Biochemist: The target is a putative bacterial tRNA (cytidine(34)-2'-O)-methyltransferase.

Its sequence is: MEVVLFEPEIPANAGNVARTCVATGSKLTLIEPLGFFLSNRMLKRSGLDYWDKLDYQTKPDLESYLTAQKRPVYFFSSKATKSYTEIPFSDDDIYVFGSETKGLPPYLFDNYSERFYTLFQKKAVRCLNLSNTVAIVLYESWKHRDFC

The starting minibinder is: SELAEIADEYEEFIENYDNYTRKEKEEKLGEIMFRLIDAAERRYERGEISFEEYIEVAEDYLETFIELVEAVDESLAKVFKNSAEFLIDILKRQ

In silico complex, binder last:
Amino acid sequence: MEVVLFEPEIPANAGNVARTCVATGSKLTLIEPLGFFLSNRMLKRSGLDYWDKLDYQTKPDLESYLTAQKRPVYFFSSKATKSYTEIPFSDDDIYVFGSETKGLPPYLFDNYSERFYTLFQKKAVRCLNLSNTVAIVLYESWKHRDFC
Amino acid sequence: SELAEIADEYEEFIENYDNYTRKEKEEKLGEIMFRLIDAAERRYERGEISFEEYIEVAEDYLETFIELVEAVDESLAKVFKNSAEFLIDILKRQ
Repeated sequence: MEVVLFEPEIPANAGNVARTCVATGSKLTLIEPLGFFLSNRMLKRSGLDYWDKLDYQTKPDLESYLTAQKRPVYFFSSKATKSYTEIPFSDDDIYVFGSETKGLPPYLFDNYSERFYTLFQKKAVRCLNLSNTVAIVLYESWKHRDFC
Repeated sequence: SELAEIADEYEEFIENYDNYTRKEKEEKLGEIMFRLIDAAERRYERGEISFEEYIEVAEDYLETFIELVEAVDESLAKVFKNSAEFLIDILKRQ
């Protein structure tokens, strides 16, 4: 499994996503520009021990990265109408999440709407935190393989 | 002084600003940010200021740094504002 974060803005969210990626054996790709400074010194100073165990990378462009992939790609947005539970989960899937304030670029929904999924929410609840959403998707995907 | 040396490093960065890529700008500004935190930390380690005073001094150094960056590049200033706030929050929990 791989998680792709598009232009993540909040260091604490990225740290929590990274921890979940380590726990589930998932790769993490961060699409630049990041809303925060990322370096080995930043990681050490922040006490994020799990980043040493993480298979992660940064990439300059989302579409260029995804176009080079031959694996299934799924996008997550509150604008989508299909439940994330309808995804035909596989162990080589790529799950793509938008930035905290801007989401994904609108052209992705226009061009790839069939690959967009959402987590349903009751109207009294605001949008879930990015790291919670990622955790829910990764554990559902991993459950489909009996946590193996 | 150590702050004067850091200020000279920032001035050199600004003088060569257009010669750097975005990634190089982030790395150089990141180094300056950590030098400012380290300067405040050394005062605490030498017993010159309390831990609470160290946090306040670090916040003041970083606020000034972010204001200077904002005058040149609002996008980079946002990056370092988010990073500085996260680091300060971590320090306060110690």

Structural biologist: All structures here are computer models, and the effects on binding are predicted by scoring them, not measured.

Biochemist: The first mutant is F34L, in the binder's second helix, where the phenylalanine rests against target F37, R41, M42 and R45. What happens?

Structural biologist: It is superior to the start by the score and becomes the template, the design on which further swaps are made. Leucine keeps the contacts with target R41, M42 and R45, though neither it nor binder E26 now reaches target F37. Binder L87 picks up target S46. A smaller side chain may let the helices settle together more comfortably.

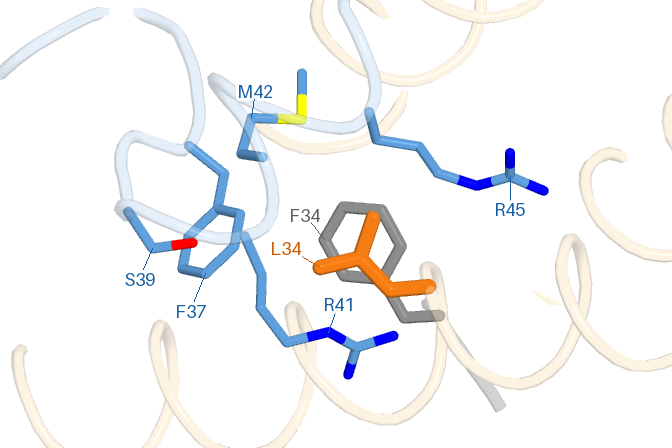
F34L beside target F37, R41, M42 and R45, with the old side chain gray, the new one orange and target residues blue. Only one of the repeated predictions is pictured each time, with dashes for its possible hydrogen bonds; only those that persist from model to model count as bonds in the text.

Biochemist: What about V79K with S83N, in helix 4? Binder V79 touches target G35, F36 and F37, while S83 hydrogen-bonds to the backbone of that F37.

Structural biologist: By the score the pair is superior, so both join the template. K79 hydrogen-bonds to the backbone of target L34 and lies along G35 and F36. N83 keeps serine's bond while also leaning on target F36 and F37. Elsewhere, binder E26 and E27 meet target F37, and binder I37 meets target R45. The longer side chains probably hold this target loop better, but I can't credit either alone.

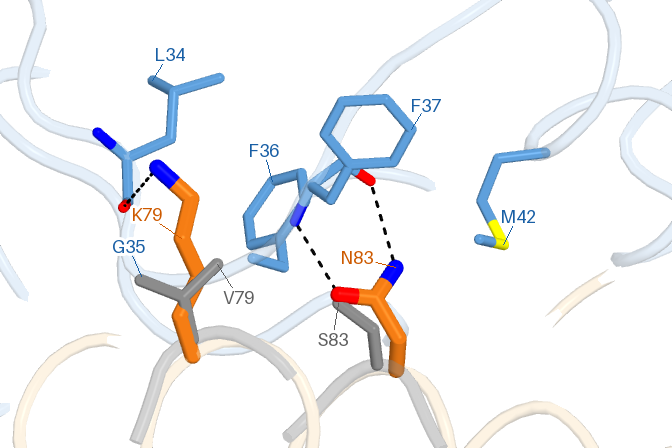
V79K and S83N with target L34, G35, F36, F37 and M42.

Biochemist: Binder R35, in helix 2, has no lasting contact with the target. How does R35D fare?

Structural biologist: It comes out superior by the score and is carried forward. The aspartate forms a salt bridge with target R41, and binder N83 gains contact with target M42. The likely benefit is that a positive charge near a target arginine gives way to an attracting negative one.

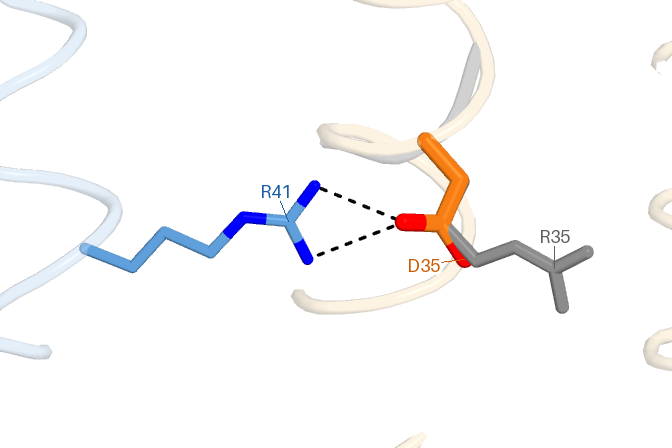
R35D and target R41.

Biochemist: In helix 4, binder L87 sits against target R45 and S46. What does L87Y do?

Structural biologist: That mutant is inferior by the score, so leucine stays. Tyrosine hydrogen-bonds to target R45 but leaves S46, which binder I90 now touches, and binder E26 and E27 come away from target F37. The bulky ring may shift the binder enough to outweigh the added bond.

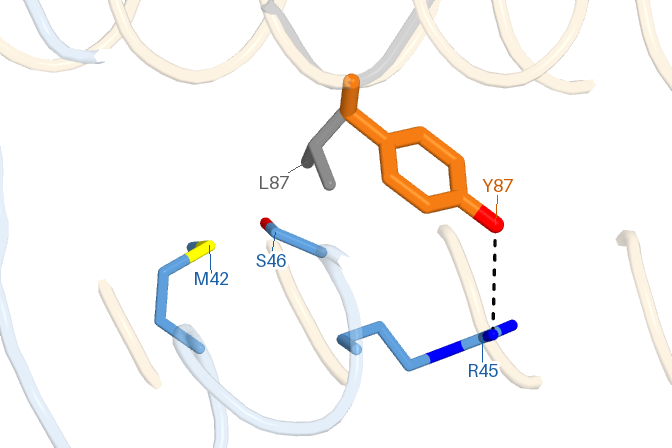
L87Y with target M42, R45 and S46.

Biochemist: And N83D? That helix 4 asparagine touches target F36, F37 and M42 and bonds to the F37 backbone.

Structural biologist: The score puts it far inferior, and the template keeps N83. Aspartate makes the same contacts, although binder E26, E27 and K79 lose target F37 while new contacts form around target M42, R45 and S46. I suspect that burying a charge among nonpolar side chains is costly, a penalty that neutral serine and asparagine both escape.

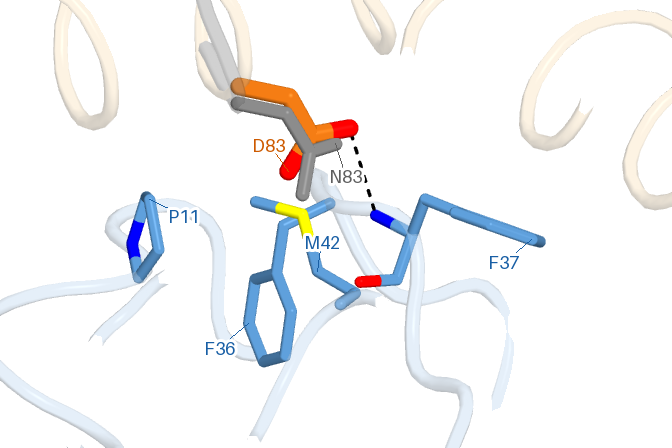
N83D among target P11, F36, F37 and M42.

Biochemist: Its neighbor N82 hydrogen-bonds to the backbone at target E9 and G35 and touches P11. What comes of N82Y?

Structural biologist: An inferior design by the score, so it is set aside. Tyrosine still touches target P11, but both hydrogen bonds disappear. Asparagine's compact amide can donate and accept at once, which seems to suit bridging two stretches of backbone.

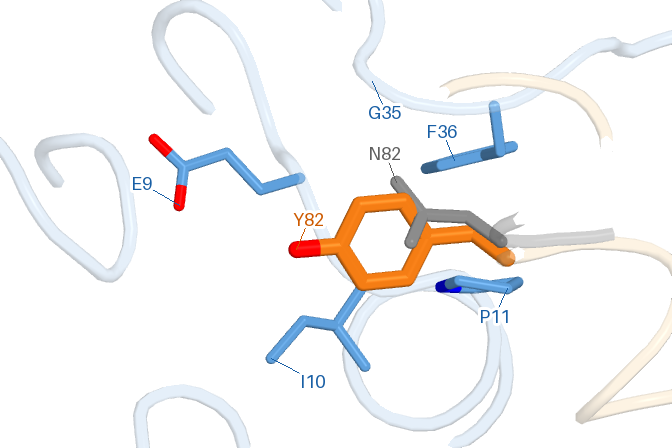
N82Y near target E9, P11 and G35.

Biochemist: The next mutant combines I37F in helix 2 with F80R in helix 4. Binder I37 only grazes target R45, and F80 lies against target F37.

Structural biologist: Together they are far inferior by the score, and neither is kept. The new phenylalanine rests on target R45 and the arginine still meets target F37. However, binder K79 slips off target F36 and F37, and N82 loses its bond to target E9. A charge at an aromatic contact could be responsible, as could crowding from the added ring.

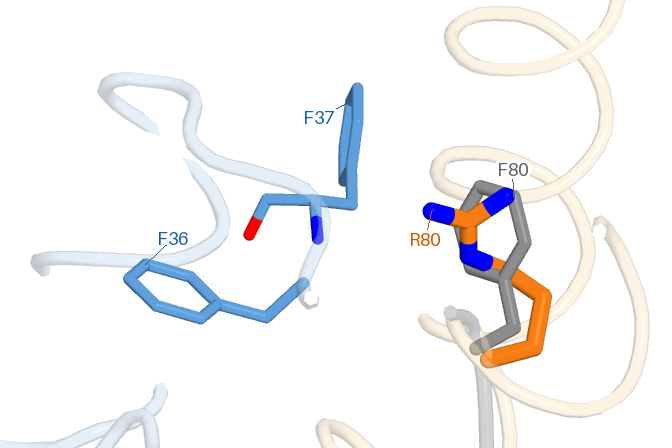
F80R beside target F36 and F37.

Biochemist: Farther along helix 4, binder I90 just brushes target S46. Does I90L matter?

Structural biologist: It is about level with the template by the score, so I90 remains. Leucine makes fuller contact with target S46, but a little more nonpolar surface against a small polar residue apparently adds little.

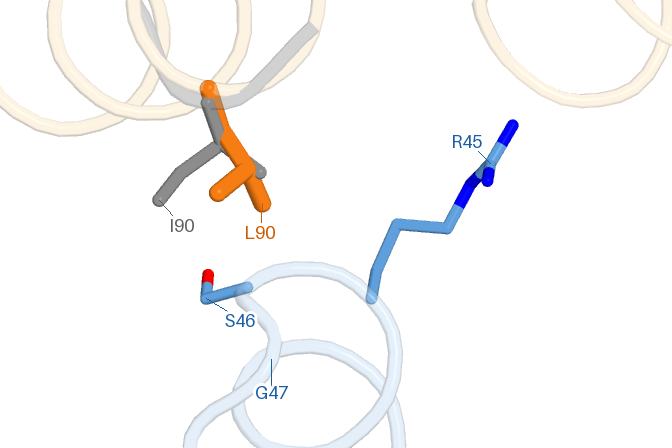
I90L with target R45, S46 and G47.

Biochemist: How about E26Q with L34F, both in helix 2? Binder E26 touches target F37, and binder L34 touches target R41, M42 and R45.

Structural biologist: By the score this mutant is far inferior, and the template stands. Glutamine retains its contact, and the restored phenylalanine reaches target F37 again, while binder E27 loses it and F86 gains target M42. That fits the earlier preference for leucine at binder position 34, though removing the charge at 26 may contribute too.

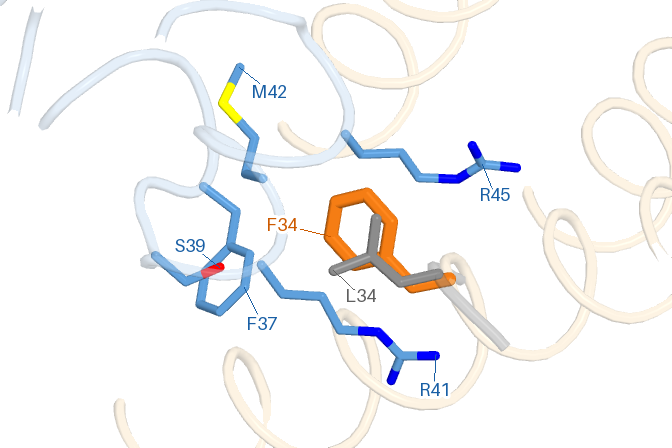
L34F against target F37, R41, M42 and R45.

Biochemist: Binder K79, in helix 4, bonds to the backbone of target L34 and runs along G35, F36 and F37. What does K79Y give?

Structural biologist: A far inferior result by the score, so lysine is retained. Tyrosine covers the same residues but bonds to the backbone of target F36 and F37 instead. Binder E26 and E27 lose target F37, and L87 moves from target S46 to M42. The rigid ring may impose a poorer seating than flexible lysine allows, despite its hydrogen bonds.

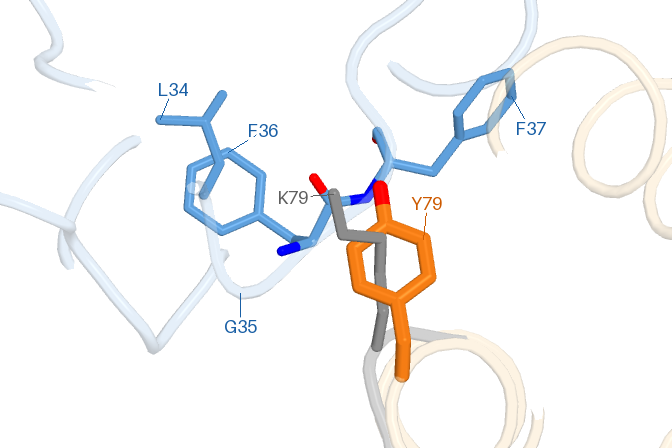
K79Y along target L34, G35, F36 and F37.

Biochemist: Back to binder E26, which rests on target F37. What happens with E26P?

Structural biologist: It proves far inferior by the score and is dropped. The binder can't be placed reliably on the target, so there are no contacts to interpret. Proline lacks the backbone NH used in helical hydrogen bonding and may distort helix 2.

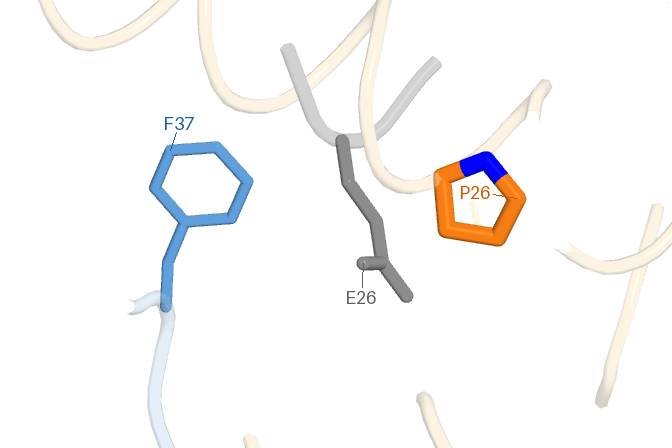
E26P and target F37.

Biochemist: Suppose E26F comes with F86Y. The glutamate touches target F37, and binder F86, in helix 4, nestles against target P11, A12 and S46.

Structural biologist: That combination is far inferior by the score, and neither swap enters the template. Here too the model gives no trustworthy arrangement. A ring at 26 might crowd the target loop, or the hydroxyl at 86 might not fit, but the two can't be separated.

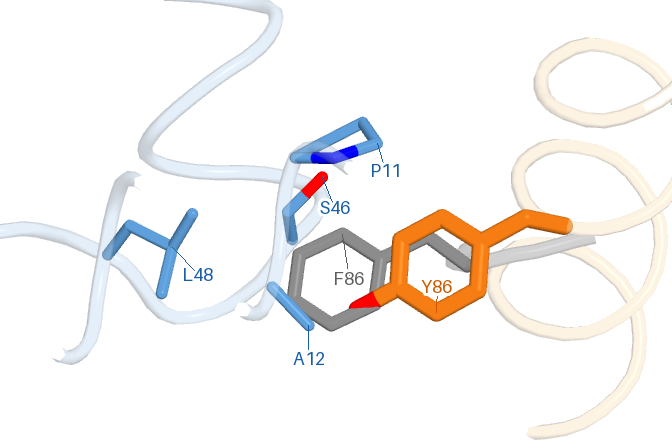
F86Y with target P11, A12, S46 and L48.

Biochemist: Binder E41, in helix 2, forms a salt bridge with target R45. What is the effect of E41K?

Structural biologist: The charge reversal is inferior by the score, so glutamate stays. Lysine finds no stable partner on the target, and binder Y54 also loses its hydrogen bond to R45. As at binder position 35, an acid seems preferable to a base near the target's arginines.

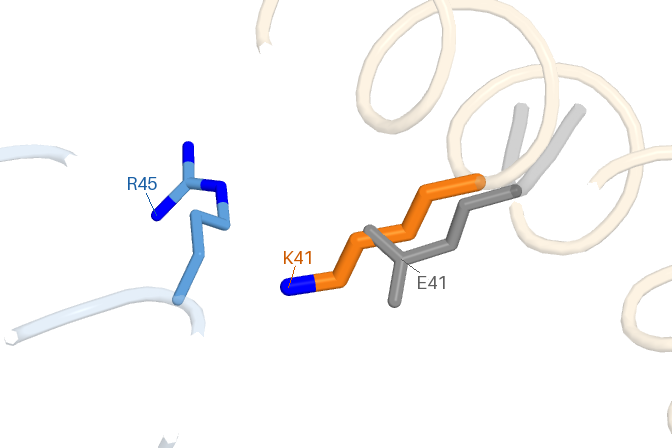
E41K and target R45.

Biochemist: What about F80L on its own, where the helix 4 ring meets target F37?

Structural biologist: Judged by the score it is inferior, and F80 is kept. Leucine still touches target F37, so the contacts alone don't explain the drop. Ring-to-ring packing may be what counts, which neither leucine nor the earlier arginine supplies.

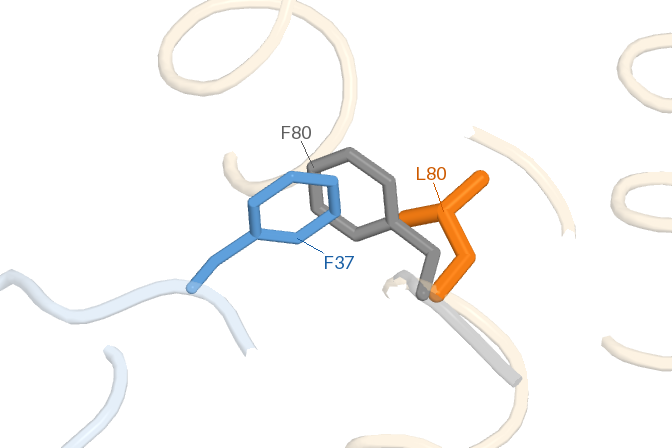
F80L beside target F37.

Biochemist: Another mutant pairs Y20L with E27N. Binder Y20 is in a loop with no consistent target contact, and E27, in helix 2, leans on target F37.

Structural biologist: The score is essentially unchanged, and the template takes neither. L20 also has no regular partner, and N27 only skims target F37. The contact from binder position 27 may matter little, unless the two swaps offset each other.

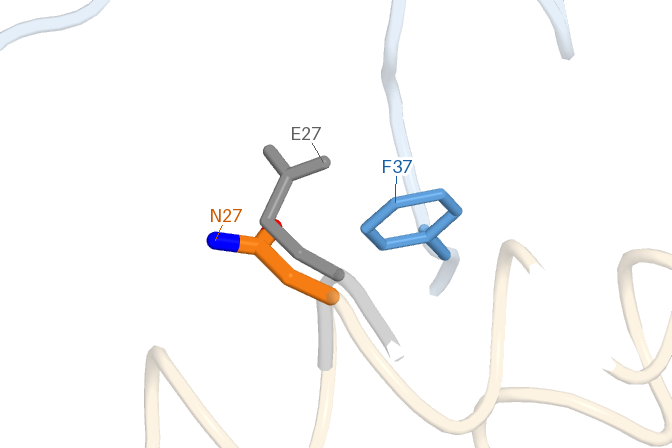
E27N near target F37.

Biochemist: Returning to binder L87, against target R45 and S46, how does L87T compare?

Structural biologist: It ranks inferior by the score, leaving leucine in place. Threonine makes only glancing contact with target M42, and binder E26, E27 and K79 lose target F37, though I37 gains target R45. Taken with the tyrosine mutant, this suggests the site prefers a medium-sized nonpolar side chain.

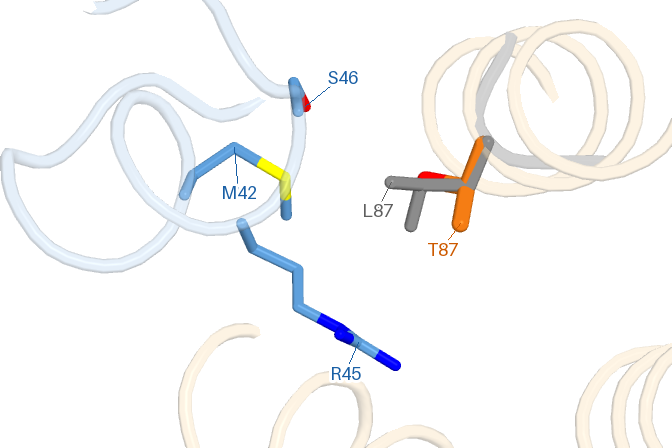
L87T with target M42, R45 and S46.

Biochemist: And E26S, at the helix 2 glutamate that touches target F37?

Structural biologist: Serine is inferior by the score, so E26 stays. It hardly reaches target F37, and binder K79 loses its bond to the backbone of target L34. Glutamate's length probably helps it lie against the ring.

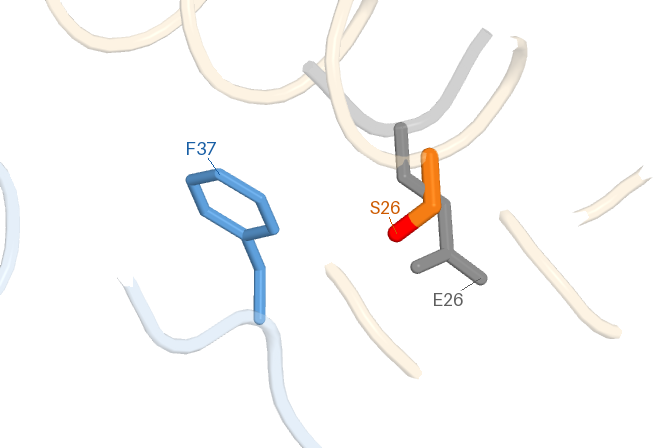
E26S beside target F37.

Biochemist: Which design is best overall, then?

Structural biologist: The template carrying F34L, R35D, V79K and S83N. It is far superior to the start by the score, and its interface is predicted with confidence.

Its sequence is: SELAEIADEYEEFIENYDNYTRKEKEEKLGEIMLDLIDAAERRYERGEISFEEYIEVAEDYLETFIELVEAVDESLAKKFKNNAEFLIDILKRQ

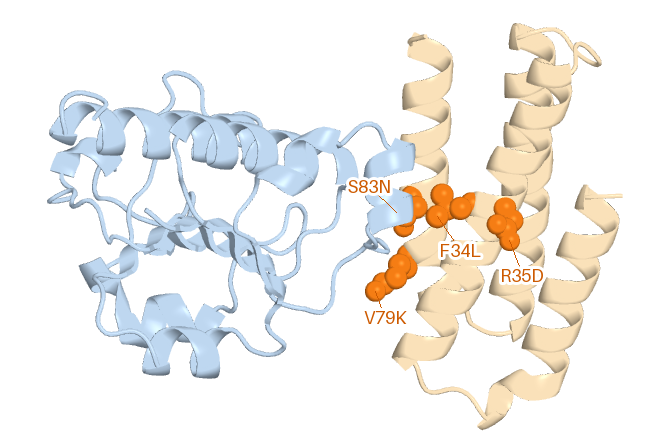
The whole final complex, with the target pale blue, the binder pale orange and side chains that differ from the start as orange spheres.

Biochemist: So what does this target want from a binder?

Structural biologist: The predictions favor an acidic helix 2 facing target R41 and R45. Binder E31, D35 and D38 pair with R41, while D38 and E41 pair with R45, supported by Y54 from helix 3. Among these, binder position 34 does better as leucine than as phenylalanine.

Along the target loop from L34 to F37, they favor helix 4 side chains that bond to the backbone: flexible lysine at 79 and neutral asparagines at 82 and 83. Target F37 is best flanked by an aromatic F80 and a long E26. Binder F86 covers target P11, A12 and S46, with a medium-sized leucine beside it at 87.

They argue against a positive charge at binder 35 or 41, a negative one at 83, tyrosine at 79, 82 or 87, smaller residues at 26, 80 or 87, and proline at 26. Positions 20, 27 and 90 look more tolerant, at least of the swaps tried.